Nanobody substitutions against a Clostridium MazG-type protein

The starting design is a nanobody that sits with all three CDR loops on a largely helical surface of its target, a Clostridium protein containing a putative MazG NTP pyrophosphohydrolase catalytic core domain. All structures and binding outcomes here come from computation, and none is measured.

Target sequence: MELYKVYVSYKELNKEYVEYIEGILDKKIQDNSDIKITEKLNKFKNAFEELKVKSDEIDIDEKDKENLKDLQYLIVDAIFISYDLINFYTNNHIERFKMRITNYINKIRRVEHNLI

Starting nanobody: QVQLVESGGGLVQAGDSLRLSCAASGRISIFILDGWFRQALGKEREFVAVIEAFPGRTYYTDSVKGRFTISRDNAKNTVYLQMNSLKPEDTAVYYCARFVNIRGGTYSRAEDYYYWGQGTQVTVSS

Predicted complex (target, then binder):
């Protein structure tokens, strides 16, 4: 059940994350003046990092190893984008910030289409 | 590419039982839900039943609860729909479908399913 718990937590968190960062694109932001964006992205990053730690603690059965690997790949990818978004936003690289959001959303859609 | 192939449809009388099979290609993942939709002539495609690949929870539309049972054989990568106490209103083309639930979603909406079989006809005469 540990794998299932991490899986459910990831799905709920990533749904909220995607909705949030898509919403940023709709706001047509032009600069790094919104401190709430940085605060929210840090909260998501920390939550994904906690999930990664939990996933590393799972005593996994052989039959579930590929599922755990897939889940960990997705968690780590969410951590990477969160770090990139914080960095681009705080350094006022707004076009790179927006492009990174779009690329992540497109990646998640491709993974859903081609998942395993 | 995932392929889904239904079998087991046919013509039966009211009260009869029928078992549908859906053979899937590809790897089973914890993100997968496999299910059945049906479409009667002149109607919209409607949700019937779905089973999670992990942990195997099942969900049914109200009109089939207690009569239909969905199950999965992971070794064969096959999903079954056991249909008991069939009624004329169960007459439809039955479609196997696969939902990949990475971001969360609604398992009862046909538009959220990426992969579809070609369908198998079930006809229940009175």
């Amino acid at each position: 059940m540990e794998l299932y718990k991490v899986y459910v937590s990831y799905k709920e968190l990533n749904k909220e994350y995607v909705e949030y960062i898509e919403g940023i694109l709709d706001k047509k932001i032009q600069d790094n003046s919104d401190i709430k964006i940085t605060e929210k992205l840090n909260k998501f990053k920390n939550a994904f990092e906690e999930l990664k730690v939990k996933s590393d603690e799972i005593d996994i059965d052989e039959k579930d190893k590929e599922n755990l690997k897939d889940l960990q790949y997705l968690i780590v990818d969410a951590i990477f984008i969160s770090y990139d978004l914080i960095n681009f936003y705080t350094n006022n690289h707004i076009e790179r910030f927006k492009m990174r959001i779009t690329n992540y959303i497109n990646k998640i859609r491709r993974v859903e289409h081609n998942l395993i | 590419q995932v392929q889904l192939v239904e079998s087991g449809g046919g013509l039966v009388q009211a009260g009869d039982s029928l078992r549908l099979s859906c053979a899937a290609s590809g790897r089973i993942s914890i993100f997968i839900l496999d299910g059945w939709f049906r479409q009667a002539l002149g109607k919209e495609r409607e949700f019937v039943a779905v089973i999670e690949a992990f942990p195997g929870r099942t969900y049914y539309t109200d009109s089939v609860k207690g009569r239909f049972t969905i199950s999965r054989d992971n070794a064969k990568n096959t999903v079954y729909l056991q249909m008991n106490s069939l009624k004329p209103e169960d007459t439809a083309v039955y479609y196997c479908a696969r939902f990949v639930n990475i971001r969360g979603g609604t398992y009862s909406r046909a538009e959220d399913y990426y992969y579809w079989g070609q369908g198998t006809q079930v006809t229940v005469s009175s």

Numbering runs sequentially along each chain, not by an antibody scheme. In CDR1, Ile30 lies against the target's Leu3, Tyr7 and Asn67, Phe31 against its Tyr7, Leu71, Leu74 and Leu115, and Arg27 pairs with its Asp70. CDR2 covers the target's Tyr4. In CDR3, Ile102 rests among the target's Tyr10, Leu74, Val111, Glu112 and Leu115, while Arg103 forms a salt bridge with that glutamate. Every substitution is in the nanobody and is made on the running best.

Design 1. Arginine 27 to phenylalanine, isoleucine 30 to phenylalanine, arginine 57 to leucine and valine 100 to glycine make a far poorer predicted binder, with no reliable placement on the target. The new side chains cannot supply the salt bridge to the target's Asp70 or the hydrogen bond to its Tyr4, and glycine leaves nothing to fill the space by its Leu115. No single cause is isolated, and the starting design stays.

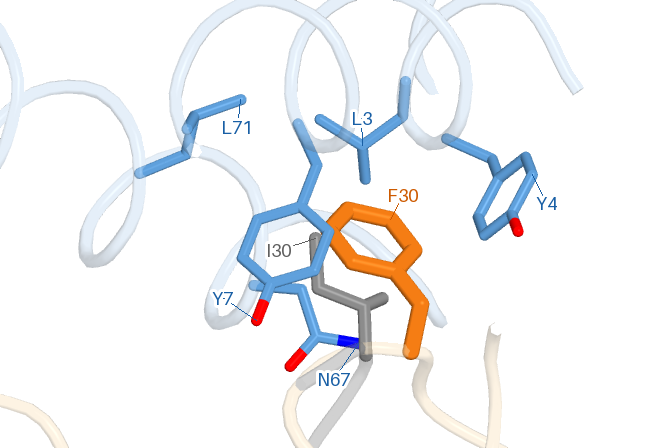
Isoleucine 30 to phenylalanine near the target's Leu3, Tyr7 and Asn67, with the old side chain gray, the new one orange and target residues blue. In every panel, a dashed line is a polar contact in that particular model; the text goes by what most predictions agree on, which may be fewer bonds.

Design 2. Aspartate 112 to glutamate with tyrosine 115 to histidine is computed to be favorable, and both carry forward. Nanobody position 112 has no lasting target contact in either form. His115 still lies against the target's His113, but its hydrogen bond moves from that residue's backbone to the backbone of the target's Glu112. The nanobody's Glu52 and Ile102 gain hydrogen bonds to the target's Tyr4 and Asn14, respectively, while some contacts with Tyr7, Tyr10 and Lys11 go, so the benefit may reflect a resettling of the loops.

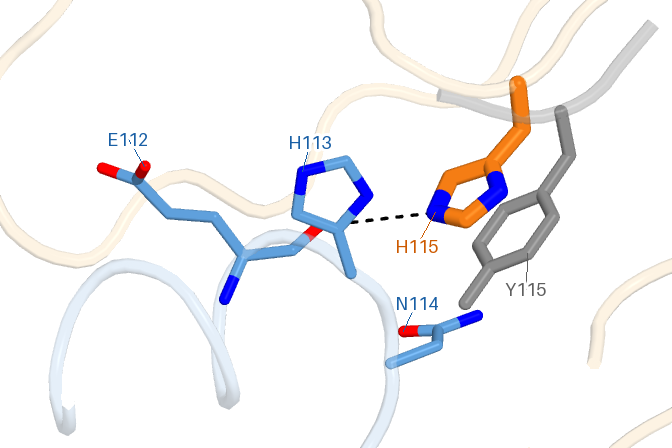
Tyrosine 115 to histidine beside the target's Glu112, His113 and Asn114.

Design 3. Serine 29 to asparagine is expected to help, and gives the new running best. Either residue only grazes the target's Asn67 and Asp70, though the longer amide also brushes Ile116. The nanobody's Arg103 gains packing on the target's Lys15 and Ile108, while His115 loses its bond to the target's Glu112. These small shifts do not clearly explain the gain.

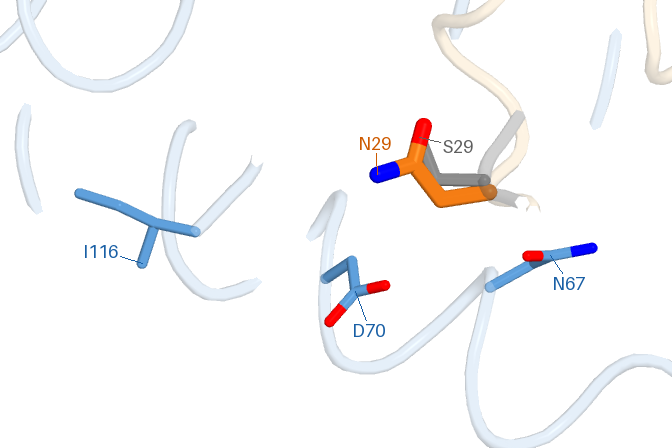
Serine 29 to asparagine near the target's Asn67, Asp70 and Ile116.

Design 4. With arginine 57 to serine, asparagine 101 to serine, tyrosine 114 to asparagine and histidine 115 to tyrosine, the nanobody is much less likely to bind, by the model. No dependable complex emerges, and none is kept. The old residues touched the target's Tyr4, Tyr7, Glu112 and His113, so shortening side chains at separate sites may remove too much support at once.

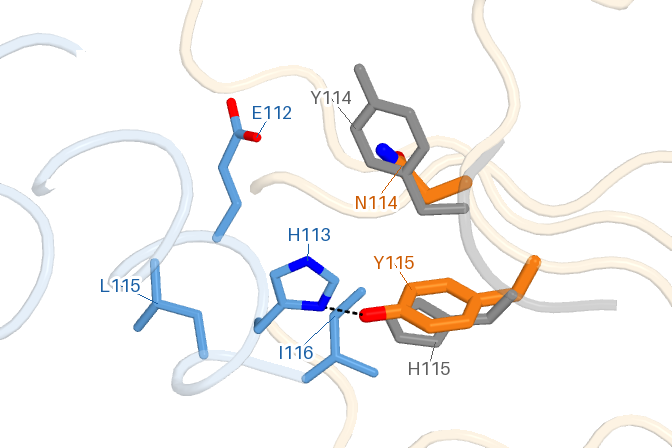
Histidine 115 to tyrosine and tyrosine 114 to asparagine near the target's Glu112, His113 and Ile116.

Design 5. Tyrosine 114 to histidine, alone, is computed to be strongly unfavorable and is not adopted. The smaller ring meets the same target residues, Glu112 and His113. Elsewhere, the nanobody's Arg103 gains contact with the target's Asn14, and Glu52 stops packing on its Tyr4. The contacts do not account for so large a drop.

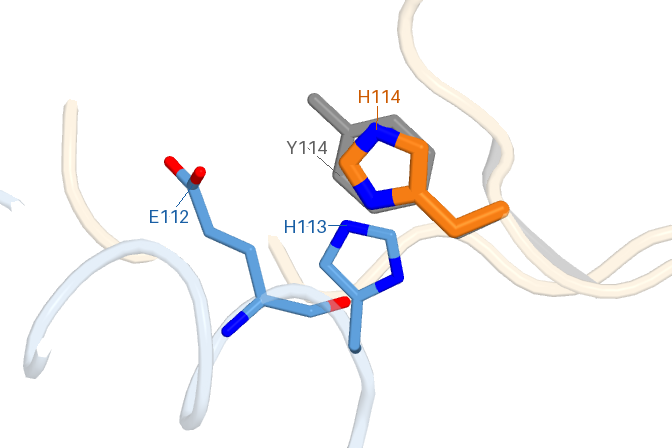
Tyrosine 114 to histidine beside the target's Glu112 and His113.

Design 6. Phenylalanine 54 to isoleucine and proline 55 to tryptophan leave predicted binding about level, so the running best stands. Phe54 lay on the target's Leu3 and Tyr4, whereas Ile54 only skims Asn67. Trp55 spreads over Leu3, Tyr4 and Tyr7, where proline touched Met1 and Tyr4. One aromatic ring may simply stand in for the other, with CDR1 trading some contacts alongside.

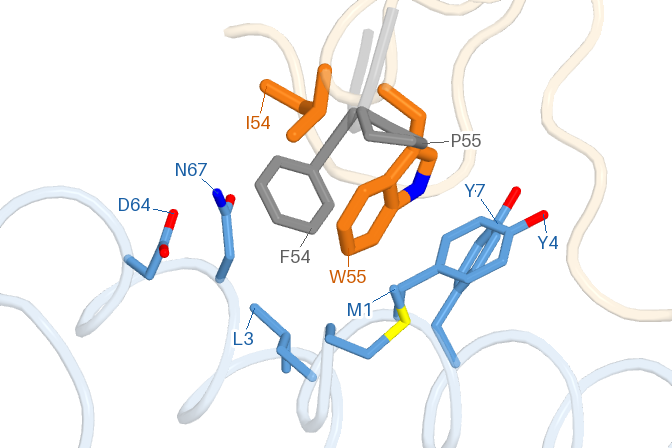
Proline 55 to tryptophan and phenylalanine 54 to isoleucine near the target's Leu3, Tyr4 and Tyr7.

Design 7. Glutamate 52 to aspartate with glycine 104 to isoleucine is expected to hurt badly, and both are dropped. Glu52 packed against and hydrogen-bonded to the target's Tyr4; aspartate, a carbon shorter, holds no stable contact. Ile104 presses on the target's Lys11 and Glu12, a charged surface glycine hardly reached, and Phe31 shifts off the target's Asp70 and Leu71. Lost reach, added bulk or both could be responsible.

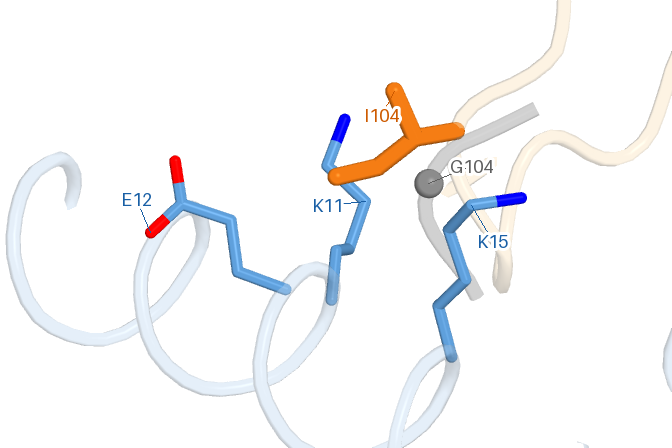
Glycine 104 to isoleucine near the target's Lys11, Glu12 and Lys15.

Design 8. Proline 55 to alanine, asparagine 101 to aspartate and tyrosine 114 to histidine yield a better predicted binder, and all carry forward. Asp101 keeps the backbone hydrogen bond to the target's Tyr7 and adds a salt bridge to its Lys11, a plausible though unisolated source of the gain. Ala55 retains the target's Tyr4 but leaves Met1. His114 keeps the tyrosine's partners, and since it fared badly alone, its effect appears to depend on the accompanying substitutions.

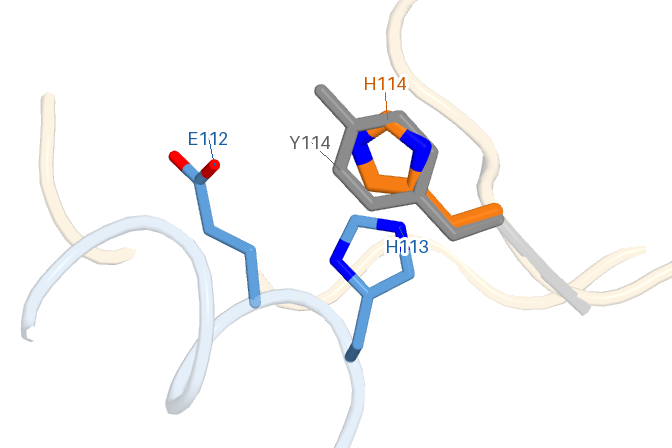
Tyrosine 114 to histidine, shown with the target's Glu112 and His113.

Design 9. Phenylalanine 31 to tyrosine, aspartate 101 to lysine and isoleucine 102 to lysine are together computed to be highly unfavorable, leaving no trustworthy pose, and are discarded. In the earlier arrangement, they would bring a hydroxyl toward the target's Leu71 and Leu74, a positive charge beside its Lys11, and another among its Leu74, Ile108 and Val111. Each is a plausible mismatch, but their shares cannot be separated.

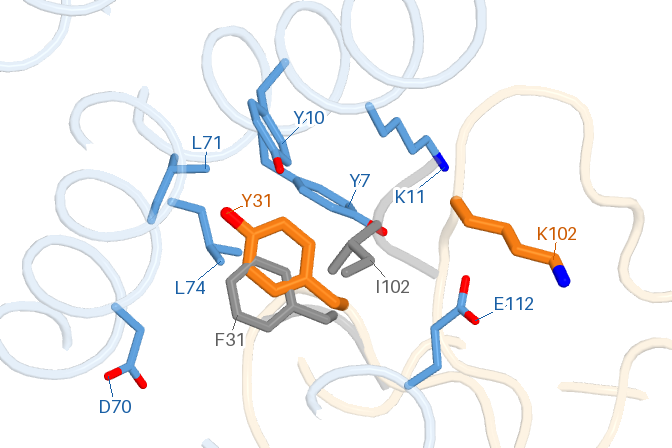
Isoleucine 102 to lysine and phenylalanine 31 to tyrosine, laid onto the earlier design's pose near the target's Tyr7, Leu71, Leu74 and Glu112.

Design 10. Glycine 104 to tryptophan and histidine 114 to threonine make binding less likely, by the model, and neither is kept. Like isoleucine before it, Trp104 lies on the target's Lys11 and Glu12, where a greasy side chain may be poorly suited. Thr114 exchanges packing on the target's Glu112 for a hydrogen bond to its backbone, and could also contribute to the loss.

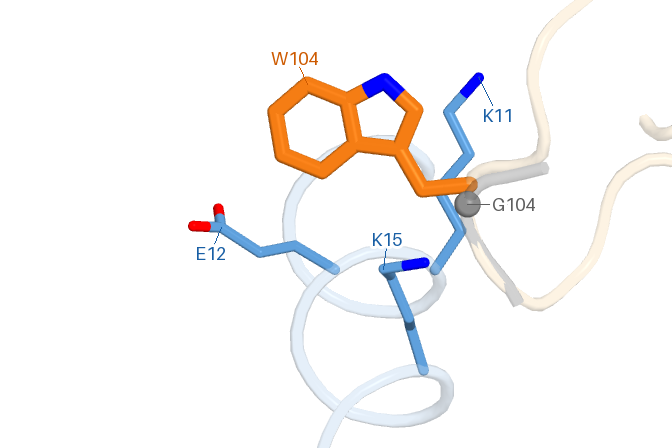
Glycine 104 to tryptophan near the target's Lys11, Glu12 and Lys15.

Design 11. Threonine 106 to aspartate is computed to be roughly neutral, and threonine stays. Neither residue makes lasting contact with the target, so the added charge presumably has little to act on.

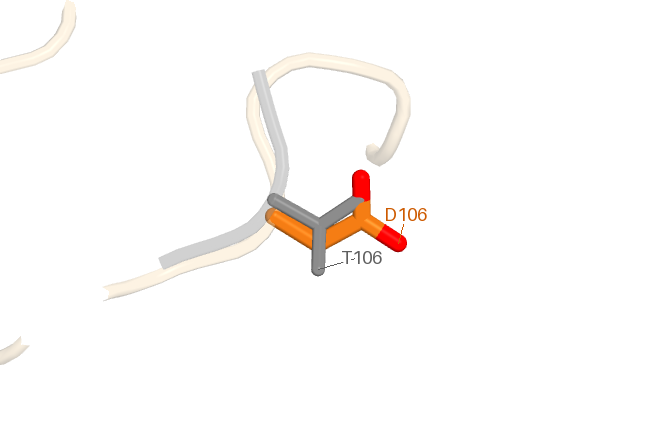
Threonine 106 to aspartate, with no target residue close enough to be drawn.

Design 12. Phenylalanine 54 to isoleucine, alanine 55 to glycine, glycine 105 to serine and histidine 115 to valine are expected to help, and form the new running best. CDR2 loosens its hold on the target's Leu3 and Tyr4, and Arg27 loses its salt bridge to the target's Asp70. Ser105 stays clear, while Val115 moves from the target's His113 and Asn114 to its nonpolar Ile116. In CDR1, Asn29 gains a hydrogen bond to the backbone of the target's Leu115, Phe31 packs on that leucine, and Ile30 reaches Tyr4. A closer fit at the target's C-terminus may outweigh the losses.

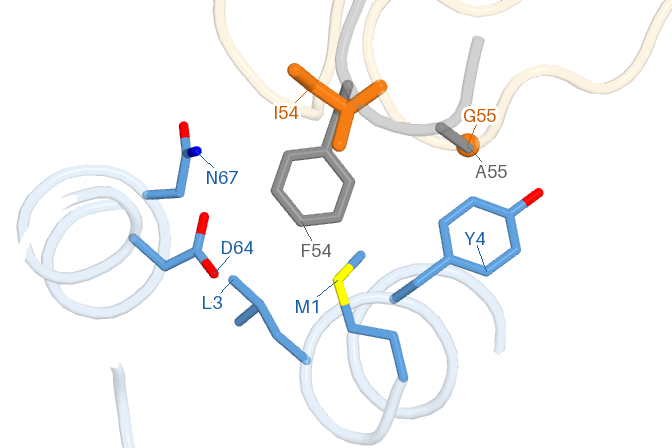
Phenylalanine 54 to isoleucine and alanine 55 to glycine near the target's Met1, Leu3 and Tyr4.

Design 13. Asparagine 29 to serine, arginine 57 to serine, valine 100 to isoleucine and glutamate 112 to aspartate produce a much poorer predicted binder with no credible docked structure, and are dropped. Serine may fall short of the target's Leu115 backbone, and Ile100 may crowd the space valine filled against its Glu112, Leu115 and Ile116. Nanobody positions 57 and 112 had little or no target contact, though indirect effects remain possible.

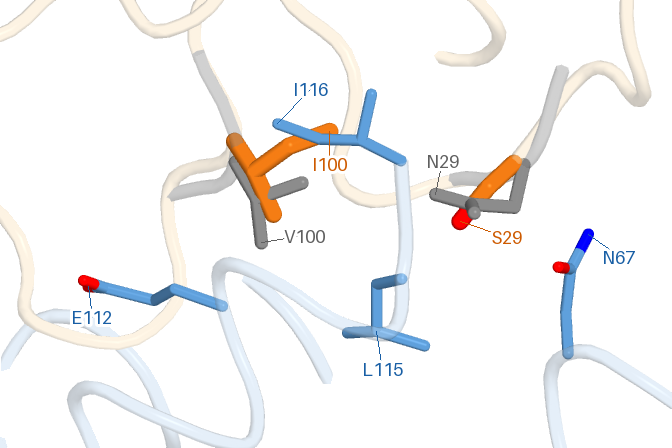
Valine 100 to isoleucine and asparagine 29 to serine near the target's Asn67, Glu112, Leu115 and Ile116.

Design 14. Isoleucine 102 to glutamate is expected to hurt severely; the model cannot place the nanobody with confidence, and isoleucine stays. It had nestled against the target's Leu74, Ile108, Val111 and Glu112. A carboxylate there would probably shed water in nonpolar surroundings and face a like charge. Together with the lysine in design 9, this suggests a site that needs a hydrophobic residue.

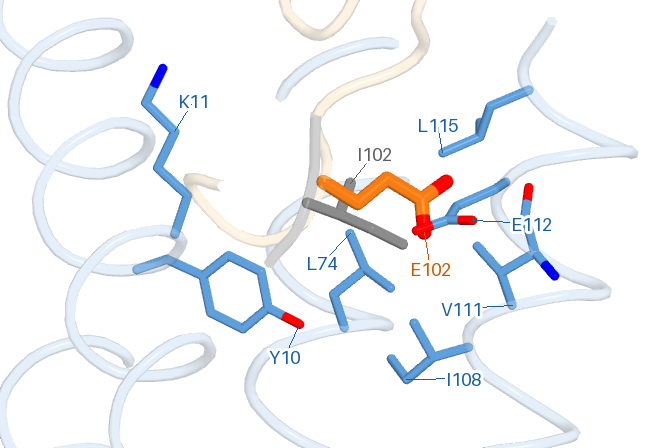
Isoleucine 102 to glutamate, laid onto the earlier design's pose near the target's Leu74, Ile108, Val111 and Glu112.

Design 15. Glutamate 52 to tryptophan makes the nanobody far less likely to bind, by the model, and is rejected. Glutamate hydrogen-bonded to the target's Tyr4 and formed a salt bridge with its Lys11; tryptophan merely grazes Tyr7 and Lys11. With the aspartate in design 7, this suggests that both charge and reach matter.

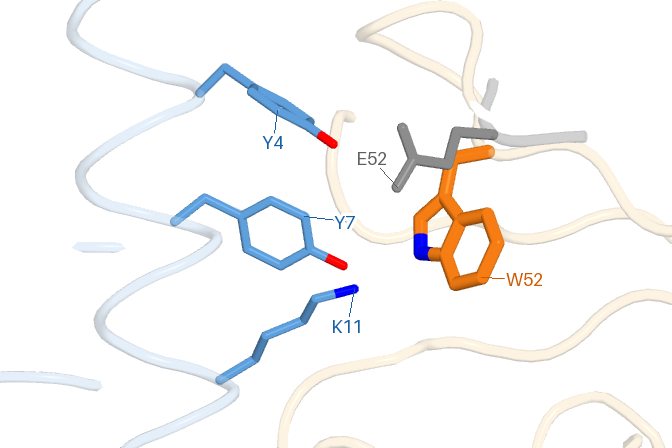
Glutamate 52 to tryptophan near the target's Tyr4, Tyr7 and Lys11.

Design 16. Asparagine 29 to glycine with isoleucine 30 to leucine is computed to be unfavorable, and the running best holds. Glycine loses the hydrogen bond to the target's Leu115. Leu30 keeps the target's Tyr7 and Asn67 but trades Leu3 and Tyr4 for Leu71, while Phe31 comes off the target's Asp70, Leu71 and Leu115. The nanobody's Arg27 regains its salt bridge and reaches Leu115, apparently without making up for the lost fit.

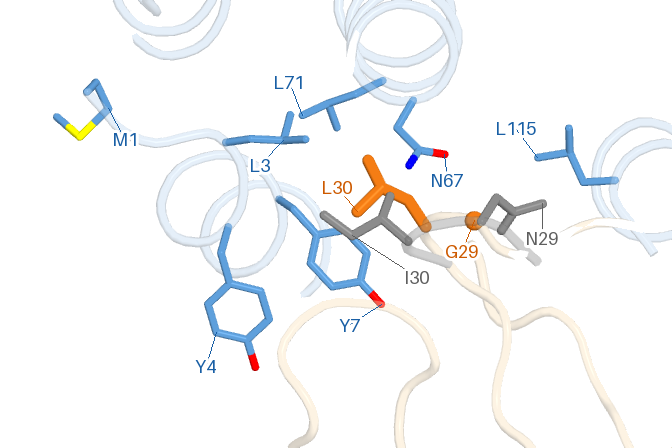
Isoleucine 30 to leucine and asparagine 29 to glycine near the target's Leu3, Tyr7, Asn67 and Leu115.

Design 12 is the best overall, a far better predicted binder than the start, with a confidently modelled interface. It differs from the start by Asn29, Ile54, Gly55, Asp101, Ser105, Glu112, His114 and Val115.

Final nanobody: QVQLVESGGGLVQAGDSLRLSCAASGRINIFILDGWFRQALGKEREFVAVIEAIGGRTYYTDSVKGRFTISRDNAKNTVYLQMNSLKPEDTAVYYCARFVDIRGSTYSRAEEYHVWGQGTQVTVSS

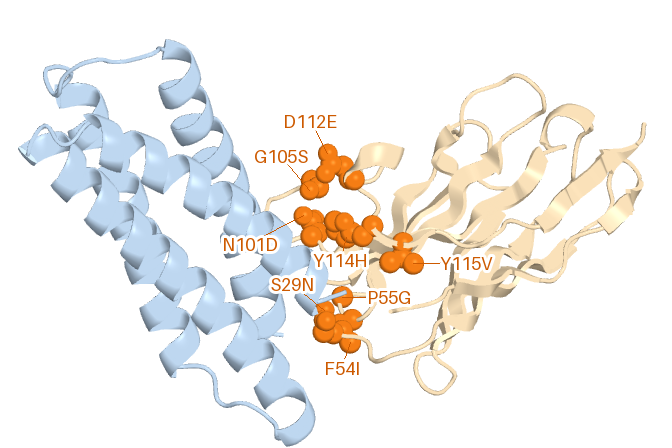
The whole final complex, with the target pale blue, the nanobody pale orange and side chains that differ from the start as orange spheres.

The predictions favor hydrophobic side chains on the target's nonpolar face: Ile102 against its Leu74, Ile108 and Val111, Phe31 against its Tyr7, Leu71 and Leu115, and Ile30 against its Leu3, Tyr4 and Tyr7. They favor acids by the target's Lys11, with Asp101 alongside a Glu52 long enough to reach Tyr4. At the target's C-terminus, the preferred arrangement has Asn29 hydrogen-bonding to the backbone of Leu115 and valines 100 and 115 on Ile116, while the nanobody's Arg103 pairs with the target's Glu112. Nanobody positions 54, 55 and 106 appear tolerant.

The clearest things to avoid, by the model, are charge at nanobody position 102 and loss of the glutamate at 52. Bulk at 104 also looks unfavorable, though it is tried only in combination; glycine there makes a backbone hydrogen bond with the target's Lys11 in the final design. Histidine at 114 is favored only in company, and is computed to hurt when introduced alone.